Scientist: How does a small helical protein grip a surface that mixes charged side chains, polar amides and aromatic rings? Any polar group it buries gives up water and needs a replacement partner. Our target is a probable type II DNA modification enzyme from Vagococcus, or possibly one domain of it.

Target sequence: MMTKILENEWAYQKYFVMAHSQKEYLYIRQLFSTTNENLEEEFKEAILHAEQTPPTKGSLTNAYQHVWGYFKKCATSEEKEKFQALLNSLPLDEEDIRSFCQNLSIKYDKKYLLQSRILFPK

Starting 66-residue minibinder: MKYTEEEKEEIIKEQLEWTAELLRKRVKNGEKIEDYGYPPEFKEALAQALSERLEDLELAFKAEEQ

Modelled complex:
Amino acid sequence: MMTKILENEWAYQKYFVMAHSQKEYLYIRQLFSTTNENLEEEFKEAILHAEQTPPTKGSLTNAYQHVWGYFKKCATSEEKEKFQALLNSLPLDEEDIRSFCQNLSIKYDKKYLLQSRILFPK
Amino acid sequence: MKYTEEEKEEIIKEQLEWTAELLRKRVKNGEKIEDYGYPPEFKEALAQALSERLEDLELAFKAEEQ
């Protein structure tokens, strides 16, 4: 019952956490796949740890490539080329790739991404 | 909006194939896949990446159905 509420929160946090730390992302996935009496406390602590972990080129690239998967089938060739250029500039100018992906999420009405912290923090 | 079960299966297939291609491209380019946070053994990294994508897609389908 509480797990459903936390699962929705995890969906919101997931690519943001991945952008900061693949280790924290995997740890949180494991929390939800096992019986854990302290799930809520451990989940919230893991989110805080991810927030304190500086992103790297690798973690940012991994996260934004996951985001790109939702546009892959609908995006134009021009949009694909622009995404690749922005991806190659990481970790510099992350605001540019974030803004580009925000615009694509709106253009293509990608509800999952519209509810995702990495692009649309609450 | 919502997807039929056949559409979901096609999307899953395409996304898993693409996920595998991304991982292969990282290795082909001489990158260390552990810099992305994956295990250094390709088979293990692939298994992890595919399981991650399947879970993400299930949540994405739920979001589109609401």

Colleague: The binder meets that mostly helical surface with two helices and the loop between them. All the structures and binding effects we discuss are computed, not measured.

Scientist: In the first helix, binder Arg26 hydrogen-bonds to target Asn62 and Gln65. Is complex formation predicted to be favoured or disfavoured by Arg26→Met?

Colleague: Strongly disfavoured, and no reliable bound arrangement emerges. Methionine is flexible and lacks hydrogen-bond donors, so it probably offers those amides little.

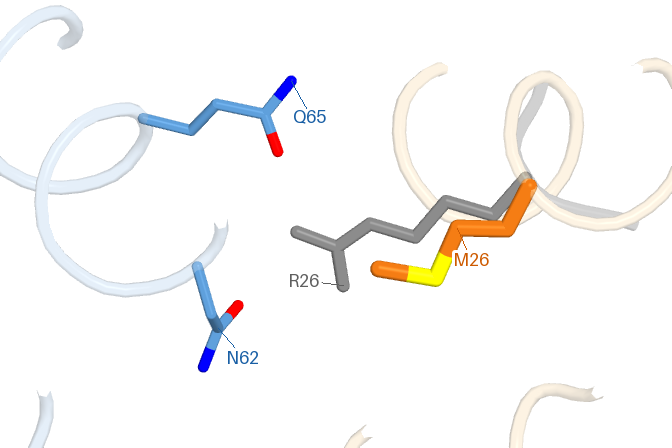
Arg26→Met overlaid on the earlier pose near target Asn62 and Gln65, with the old side chain gray, the new one orange and target residues blue. Each close-up shows one of several predicted models, with close polar atoms joined by dashes; the discussion ignores those that don't recur across predictions.

Scientist: Binder Gln15 rests on target Gly69 and hydrogen-bonds to its backbone. Would Gln15→Leu be a step backward?

Colleague: Yes, predicted binding worsens greatly, and the binder's placement becomes uncertain. Leucine may cover that backbone without satisfying it.

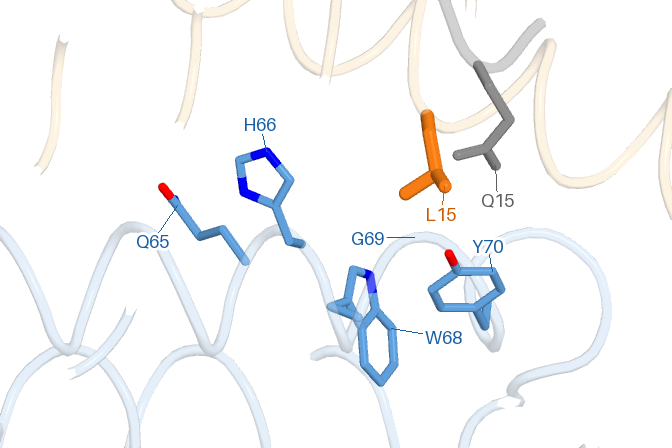
Gln15→Leu overlaid on the earlier pose near target Gly69.

Scientist: In the second helix, Asp56 lies against target Lys14 and Tyr15, with a salt bridge to the lysine and hydrogen bonds to Tyr15 and Tyr25. Binder Glu64 touches target Lys111 and bonds to its backbone. Do Asp56→Asn and Glu64→Gly together reduce binding?

Colleague: Yes, sharply in the prediction, with no dependable complex. Both remove negative charge near lysines, and glycine can loosen a helix, so either could be responsible.

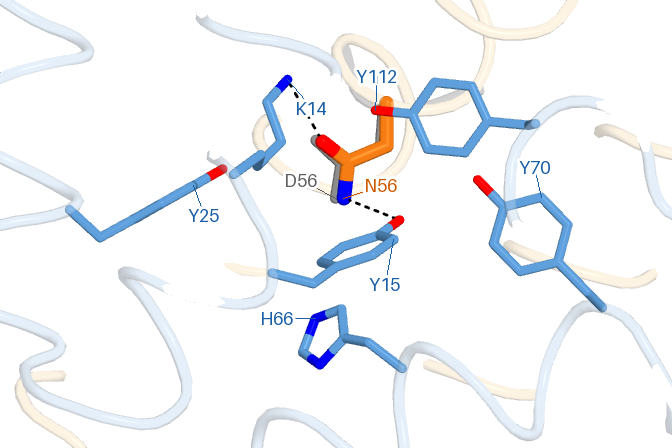
Asp56→Asn near target Lys14, Tyr15 and Tyr25.

Scientist: Binder Gln48 touches target Leu26, while binder Arg53 lies on target Tyr70 and hydrogen-bonds to Tyr15 and the His66 backbone. Is Gln48→Thr with Arg53→Met likely to strengthen binding?

Colleague: No, it probably weakens it greatly, and the docking is unresolved. Methionine cannot reproduce arginine's hydrogen bonds, though the shorter, branched threonine may share the blame.

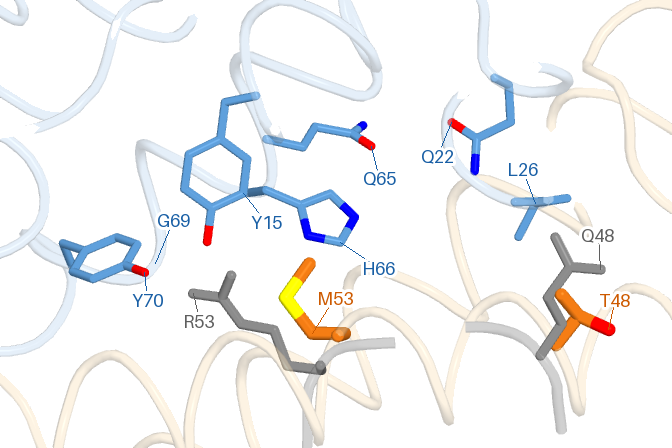
Arg53→Met and Gln48→Thr near target Tyr15, Leu26, His66 and Tyr70.

Scientist: Loop residue Glu41 has no lasting target contact, and binder Ala60 sits against target Tyr70 and Tyr112. Does Glu41→Asn with Ala60→Ser weaken binding?

Colleague: No, it is predicted to strengthen it, and this design becomes the current lead. Asn41 stays unengaged and Ser60 touches the same rings. Binder Arg53 now packs against target His66, and binder Glu64 bonds to the target's Tyr112 backbone. A small polar side chain may suit those tyrosines, but neither substitution can be credited alone.

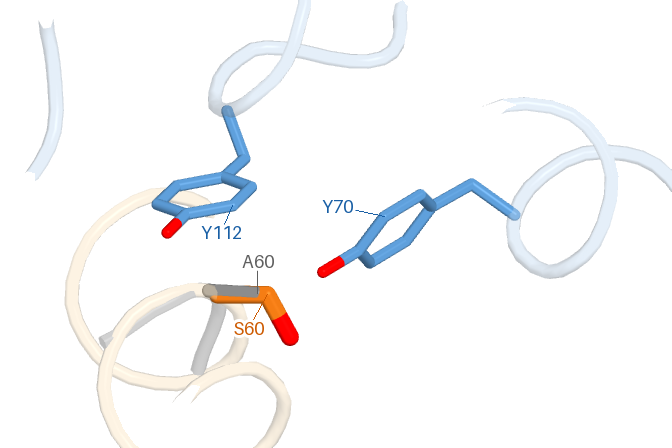
Ala60→Ser beside target Tyr70 and Tyr112.

Scientist: The loop's Tyr38 leans on target Asn62 and hydrogen-bonds to it. What would you expect Tyr38→Ile to do to binding, if anything?

Colleague: Probably weaken it. Isoleucine only grazes target Leu26, and binder Tyr36 loses target Thr61. Without the ring's reach and hydroxyl, the loop seems less well anchored.

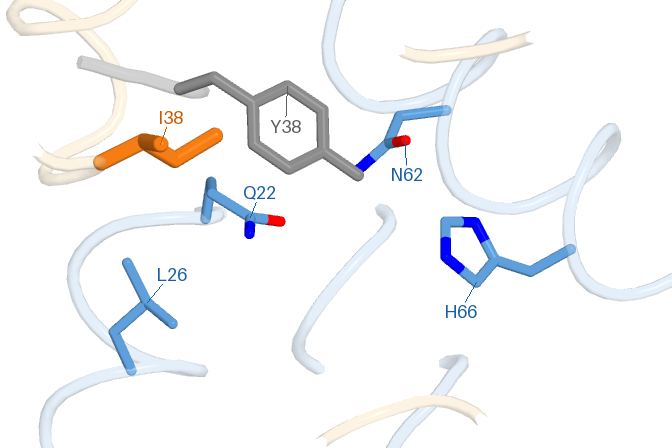
Tyr38→Ile near target Leu26 and Asn62.

Scientist: Ile33, also in the loop, makes no persistent target contact. Is the modelled complex favoured or disfavoured by Ile33→Leu?

Colleague: Neither; formation is essentially unaffected. Leucine also stays off the interface, which plausibly explains it. The current lead keeps isoleucine.

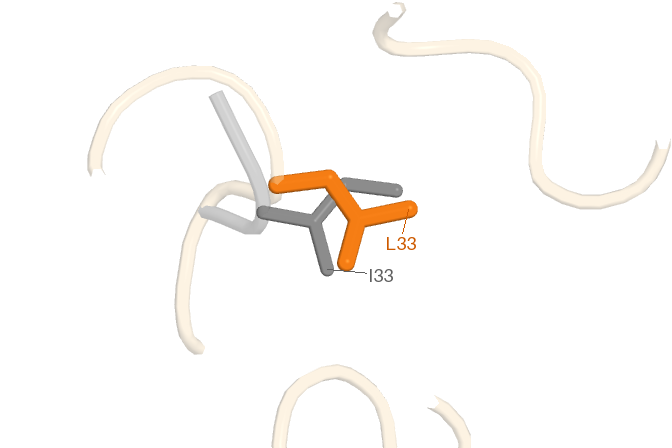
Ile33→Leu, with no target residue close enough to draw.

Scientist: Binder Pro40 likewise has no steady partner. Would Ile33→Leu combined with Pro40→Ala be a step backward?

Colleague: No, more like standing still in the prediction. Neither new residue engages the target, although binder Leu59 picks up target Ala11. The loop apparently manages without that proline's rigidity, but neither substitution is kept.

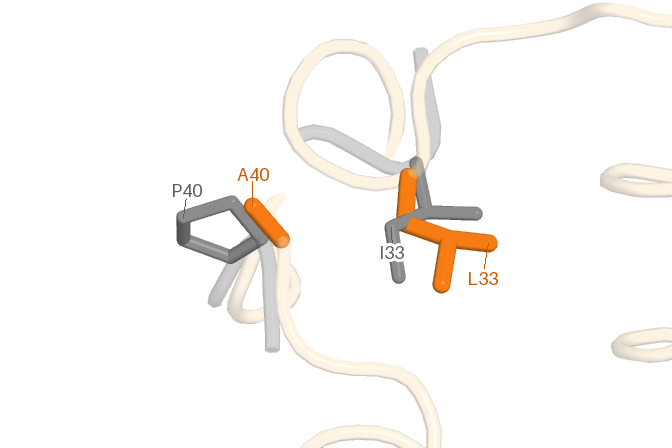
Ile33→Leu and Pro40→Ala, with no target residue close enough to draw.

Scientist: Binder Arg53 packs on target His66 and Tyr70, bonding to Tyr15 and the His66 backbone. Does Arg53→Glu reduce binding?

Colleague: Yes, the predicted loss is large, with no trustworthy pose. Glutamate reverses the charge and, like methionine, cannot donate a hydrogen bond to a backbone carbonyl. That suggests the site wants a long donor.

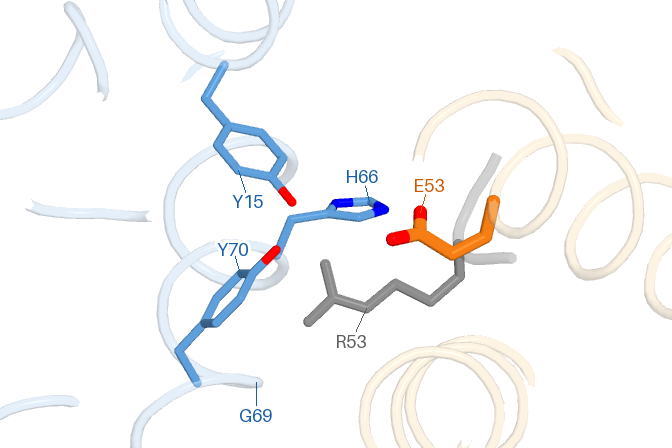
Arg53→Glu near target Tyr15, His66 and Tyr70.

Scientist: Glu65, near the binder's end, holds no regular target contact. Is Glu65→Asp likely to strengthen binding?

Colleague: No, probably neutral, so the current lead stands. Aspartate keeps the charge and finds no partner either, so the shortening presumably matters little.

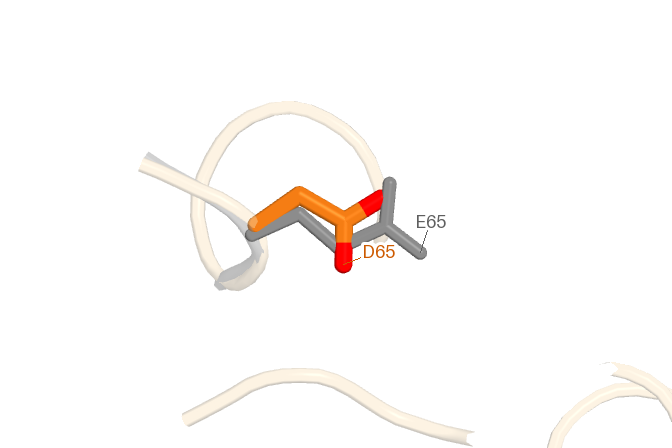
Glu65→Asp, with no target residue close enough to draw.

Scientist: Binder Glu52 hydrogen-bonds to target Gln22 and lies along Tyr25 and Arg29. Does Glu52→Pro weaken binding?

Colleague: Yes, severely in the model, which finds no convincing complex. Proline removes the carboxylate and lacks the backbone NH that a helix needs, so it may distort the second helix.

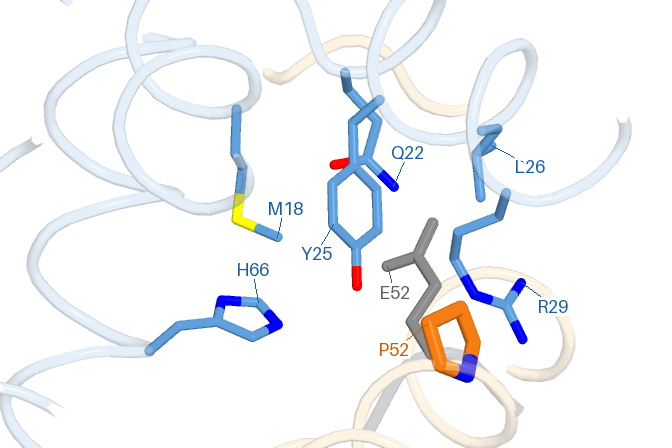
Glu52→Pro near target Gln22, Tyr25 and Arg29.

Scientist: The loop's Gly37 just brushes target Gln22. What would you expect from Gly37→Tyr?

Colleague: Probably weaker binding. The new ring only skims target Gln22 and Leu26, while binder Tyr38 loses target Asn62 and binder Tyr36 loses target Thr61. Glycine may permit a backbone shape that positions both neighbours.

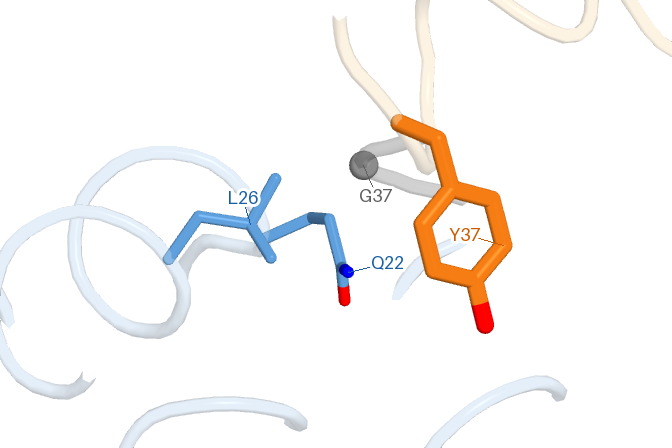
Gly37→Tyr near target Gln22 and Leu26, with the old binder overlaid on the new pose.

Scientist: Binder Asp35 lightly touches target Thr56, Gly58 and Ser59, and binder Ser60 meets target Tyr70 and Tyr112. Is the predicted complex favoured or disfavoured by Asp35→Glu with Ser60→Ala?

Colleague: Disfavoured. Glu35 still grazes target Gly58 and Ser59, and Ala60 keeps both tyrosines, so the contacts explain little. The result fits a preference for serine, but the loop substitution prevents a clean test.

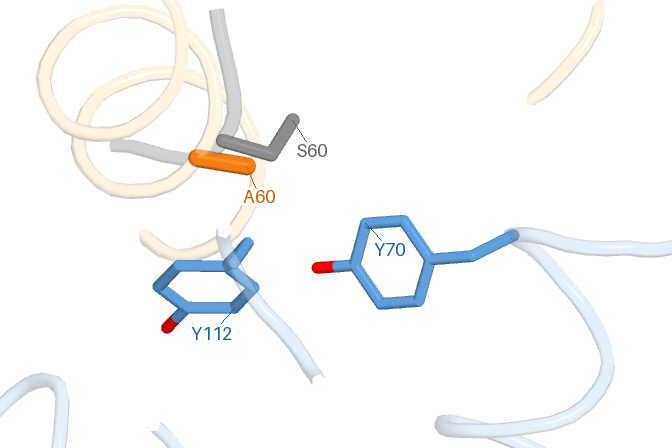
Ser60→Ala beside target Tyr70 and Tyr112.

Scientist: Binder Leu22 packs against target Gln65. Binder Glu64 touches target Lys111 and bonds to the backbone there and at Tyr112. Would Leu22→Met with Glu64→Pro be a step backward?

Colleague: Yes, a large one for predicted binding. Met22 retains target Gln65, but Pro64 contacts target Asn8 instead of its old partners. Binder Arg53 and Ser60 lose target Tyr70, and binder Leu59 loses target Tyr112. Proline may unseat this end of the helix, though methionine could contribute.

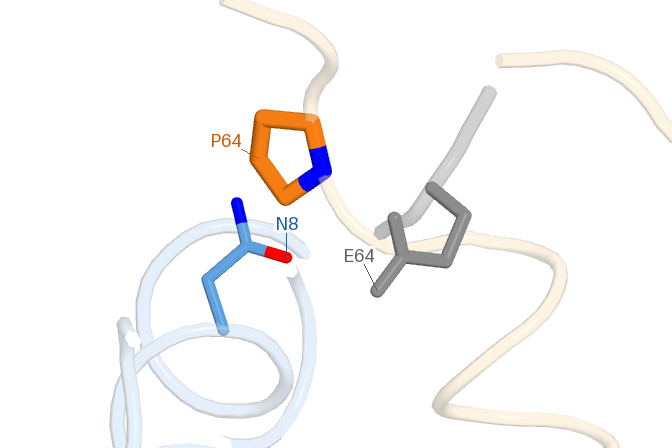
Glu64→Pro near target Asn8, with the old binder overlaid on the new pose.

Scientist: Take binder Glu52 again, bonded to target Gln22 and resting on Tyr25 and Arg29. Does Glu52→Tyr reduce binding?

Colleague: Yes, it is predicted to. Tyr52 packs against target Leu26 and Arg29, with a backbone hydrogen bond to the arginine, but the Gln22 bond disappears. Binder Tyr36 and Tyr38 also lose packing on target Asn62. As with proline, the missing carboxylate may matter, and the ring's bulk may shift the binder.

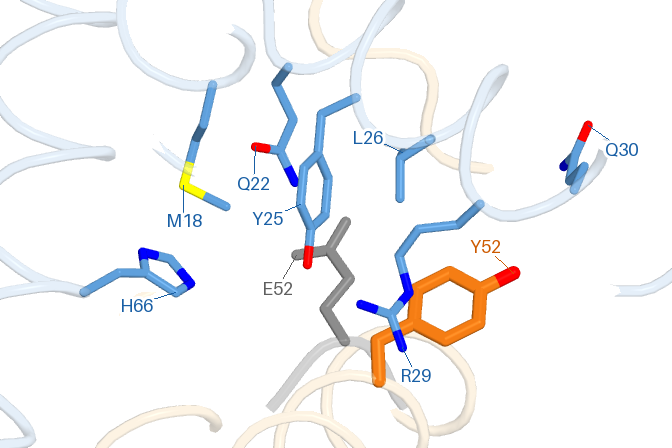
Glu52→Tyr near target Gln22, Tyr25, Leu26 and Arg29.

Scientist: Binder Gly37 skims target Gln22, and binder Ser51 hydrogen-bonds to target Arg29. Is Gly37→Ala with Ser51→Thr likely to strengthen binding?

Colleague: No, it probably weakens it a great deal. Ala37 meets target Lys23 and Leu26, but Thr51 hardly reaches Arg29. Binder Tyr36 loses target Gly58 and Thr61, and binder Trp18 loses target Trp68. This again suggests that the loop needs glycine, although threonine's effect cannot be separated out.

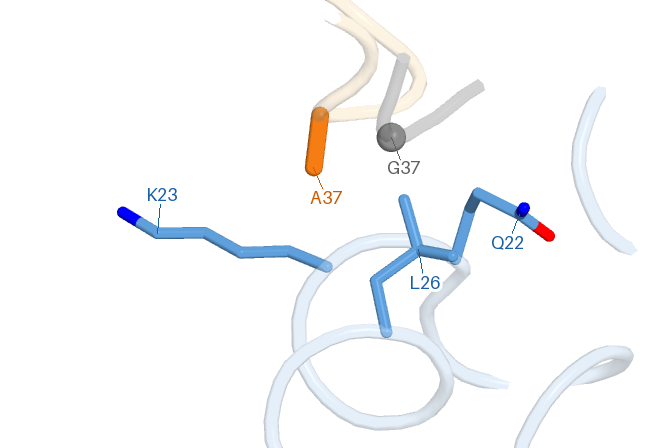
Gly37→Ala near target Gln22, Lys23 and Leu26, with the old binder overlaid on the new pose.

Scientist: Binder Arg26 still hydrogen-bonds to target Asn62 and Gln65. Does Arg26→Tyr weaken binding?

Colleague: No, it strengthens predicted binding, and this design becomes the current lead. Tyr26 itself only brushes target Thr61 and Gln65. Elsewhere, binder Tyr3 and Ile11 gain target Lys73 and binder Glu52 bonds to target His66, while binder Arg53 loses its bond to target Tyr15. Arginine is thus replaceable. Perhaps a flat, polar-tipped group suits this spot where methionine does not, but the local contacts don't explain the gain.

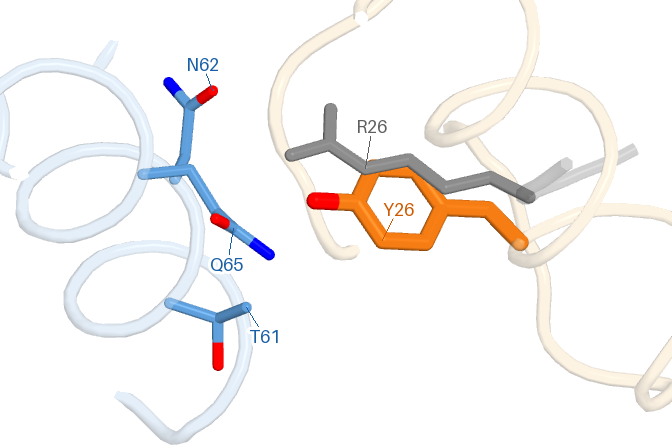
Arg26→Tyr near target Thr61, Asn62 and Gln65.

Scientist: Binder Asp35 grazes target Thr56, Gly58 and Ser59, and binder Gln48 rests on target Leu26. What would you expect Asp35→Gln with Gln48→Leu to do?

Colleague: Probably weaken binding substantially. Gln35 skims target Gly58 and Ser59, and Leu48 makes only faint contact with target Leu26 and Arg29. Binder Tyr3 and Ile11 lose target Lys73. Pairing leucine with leucine apparently brings no snug fit, but either substitution could cause the drop.

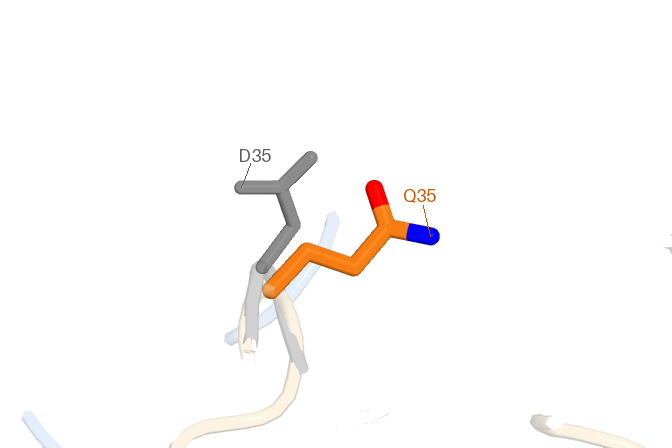
Asp35→Gln, with no target residue close enough to draw.

Scientist: Binder Glu52 now bonds to target Gln22 and His66 and packs on Tyr25 and His66, while binder Glu64 lightly touches target Asp109, Lys110 and Lys111. Is the modelled complex favoured or disfavoured by Glu52→Pro with Glu64→Asp?

Colleague: Strongly disfavoured. Pro52 lies against target Tyr25 and Arg29 without glutamate's hydrogen bonds, and Asp64 bonds to the target's Lys111 backbone. Proline is the likelier cause, since it was damaging alone.

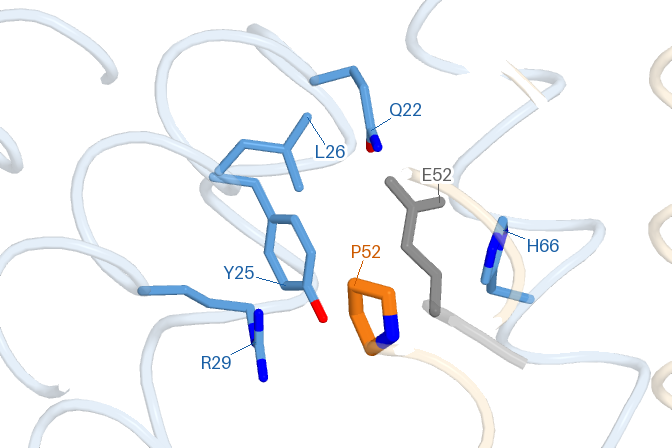
Glu52→Pro near target Gln22, Tyr25, Arg29 and His66.

Scientist: Which design comes out best overall?

Colleague: The one carrying Arg26→Tyr, Glu41→Asn and Ala60→Ser. It is predicted to bind far better than the start, with a confidently modelled interface.

Its sequence is: MKYTEEEKEEIIKEQLEWTAELLRKYVKNGEKIEDYGYPPNFKEALAQALSERLEDLELSFKAEEQ

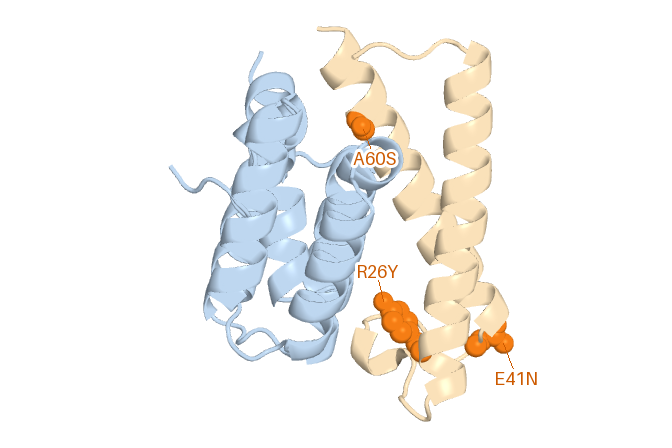
The whole final complex, with the target pale blue, the binder pale orange and side chains that differ from the start as orange spheres.

Scientist: So what does this target want from a binder?

Colleague: The predictions favour close packing combined with well-placed polar groups. On the first helix, Gln15 bonds to the target's Gly69 backbone, and Trp18, never varied, covers target Gln65, Trp68, Gly69 and Lys72. Binder position 26 does best with tyrosine. The loop favours Gly37 between Tyr36, which lies on target Gly58 and Thr61, and Tyr38, which bonds to target Asn62.

On the second helix, the predictions favour acidic Glu52 for target Gln22 and His66, and a long donor, Arg53, for the target backbone. Binder Ser51 and Glu55 hold target Arg29, and binder Asp56 bonds to target Tyr15 and His66. Small Ser60 sits against target Tyr70, and binder Leu59 and Ala63 cover target Tyr112, though none of these supporting residues was tested alone.

The predictions argue against proline in that helix, a side chain at binder position 37, and aliphatic replacements for Gln15, Arg26 or Tyr38. Modest substitutions away from the interface, at binder positions 33, 40 and 65, are expected to change little.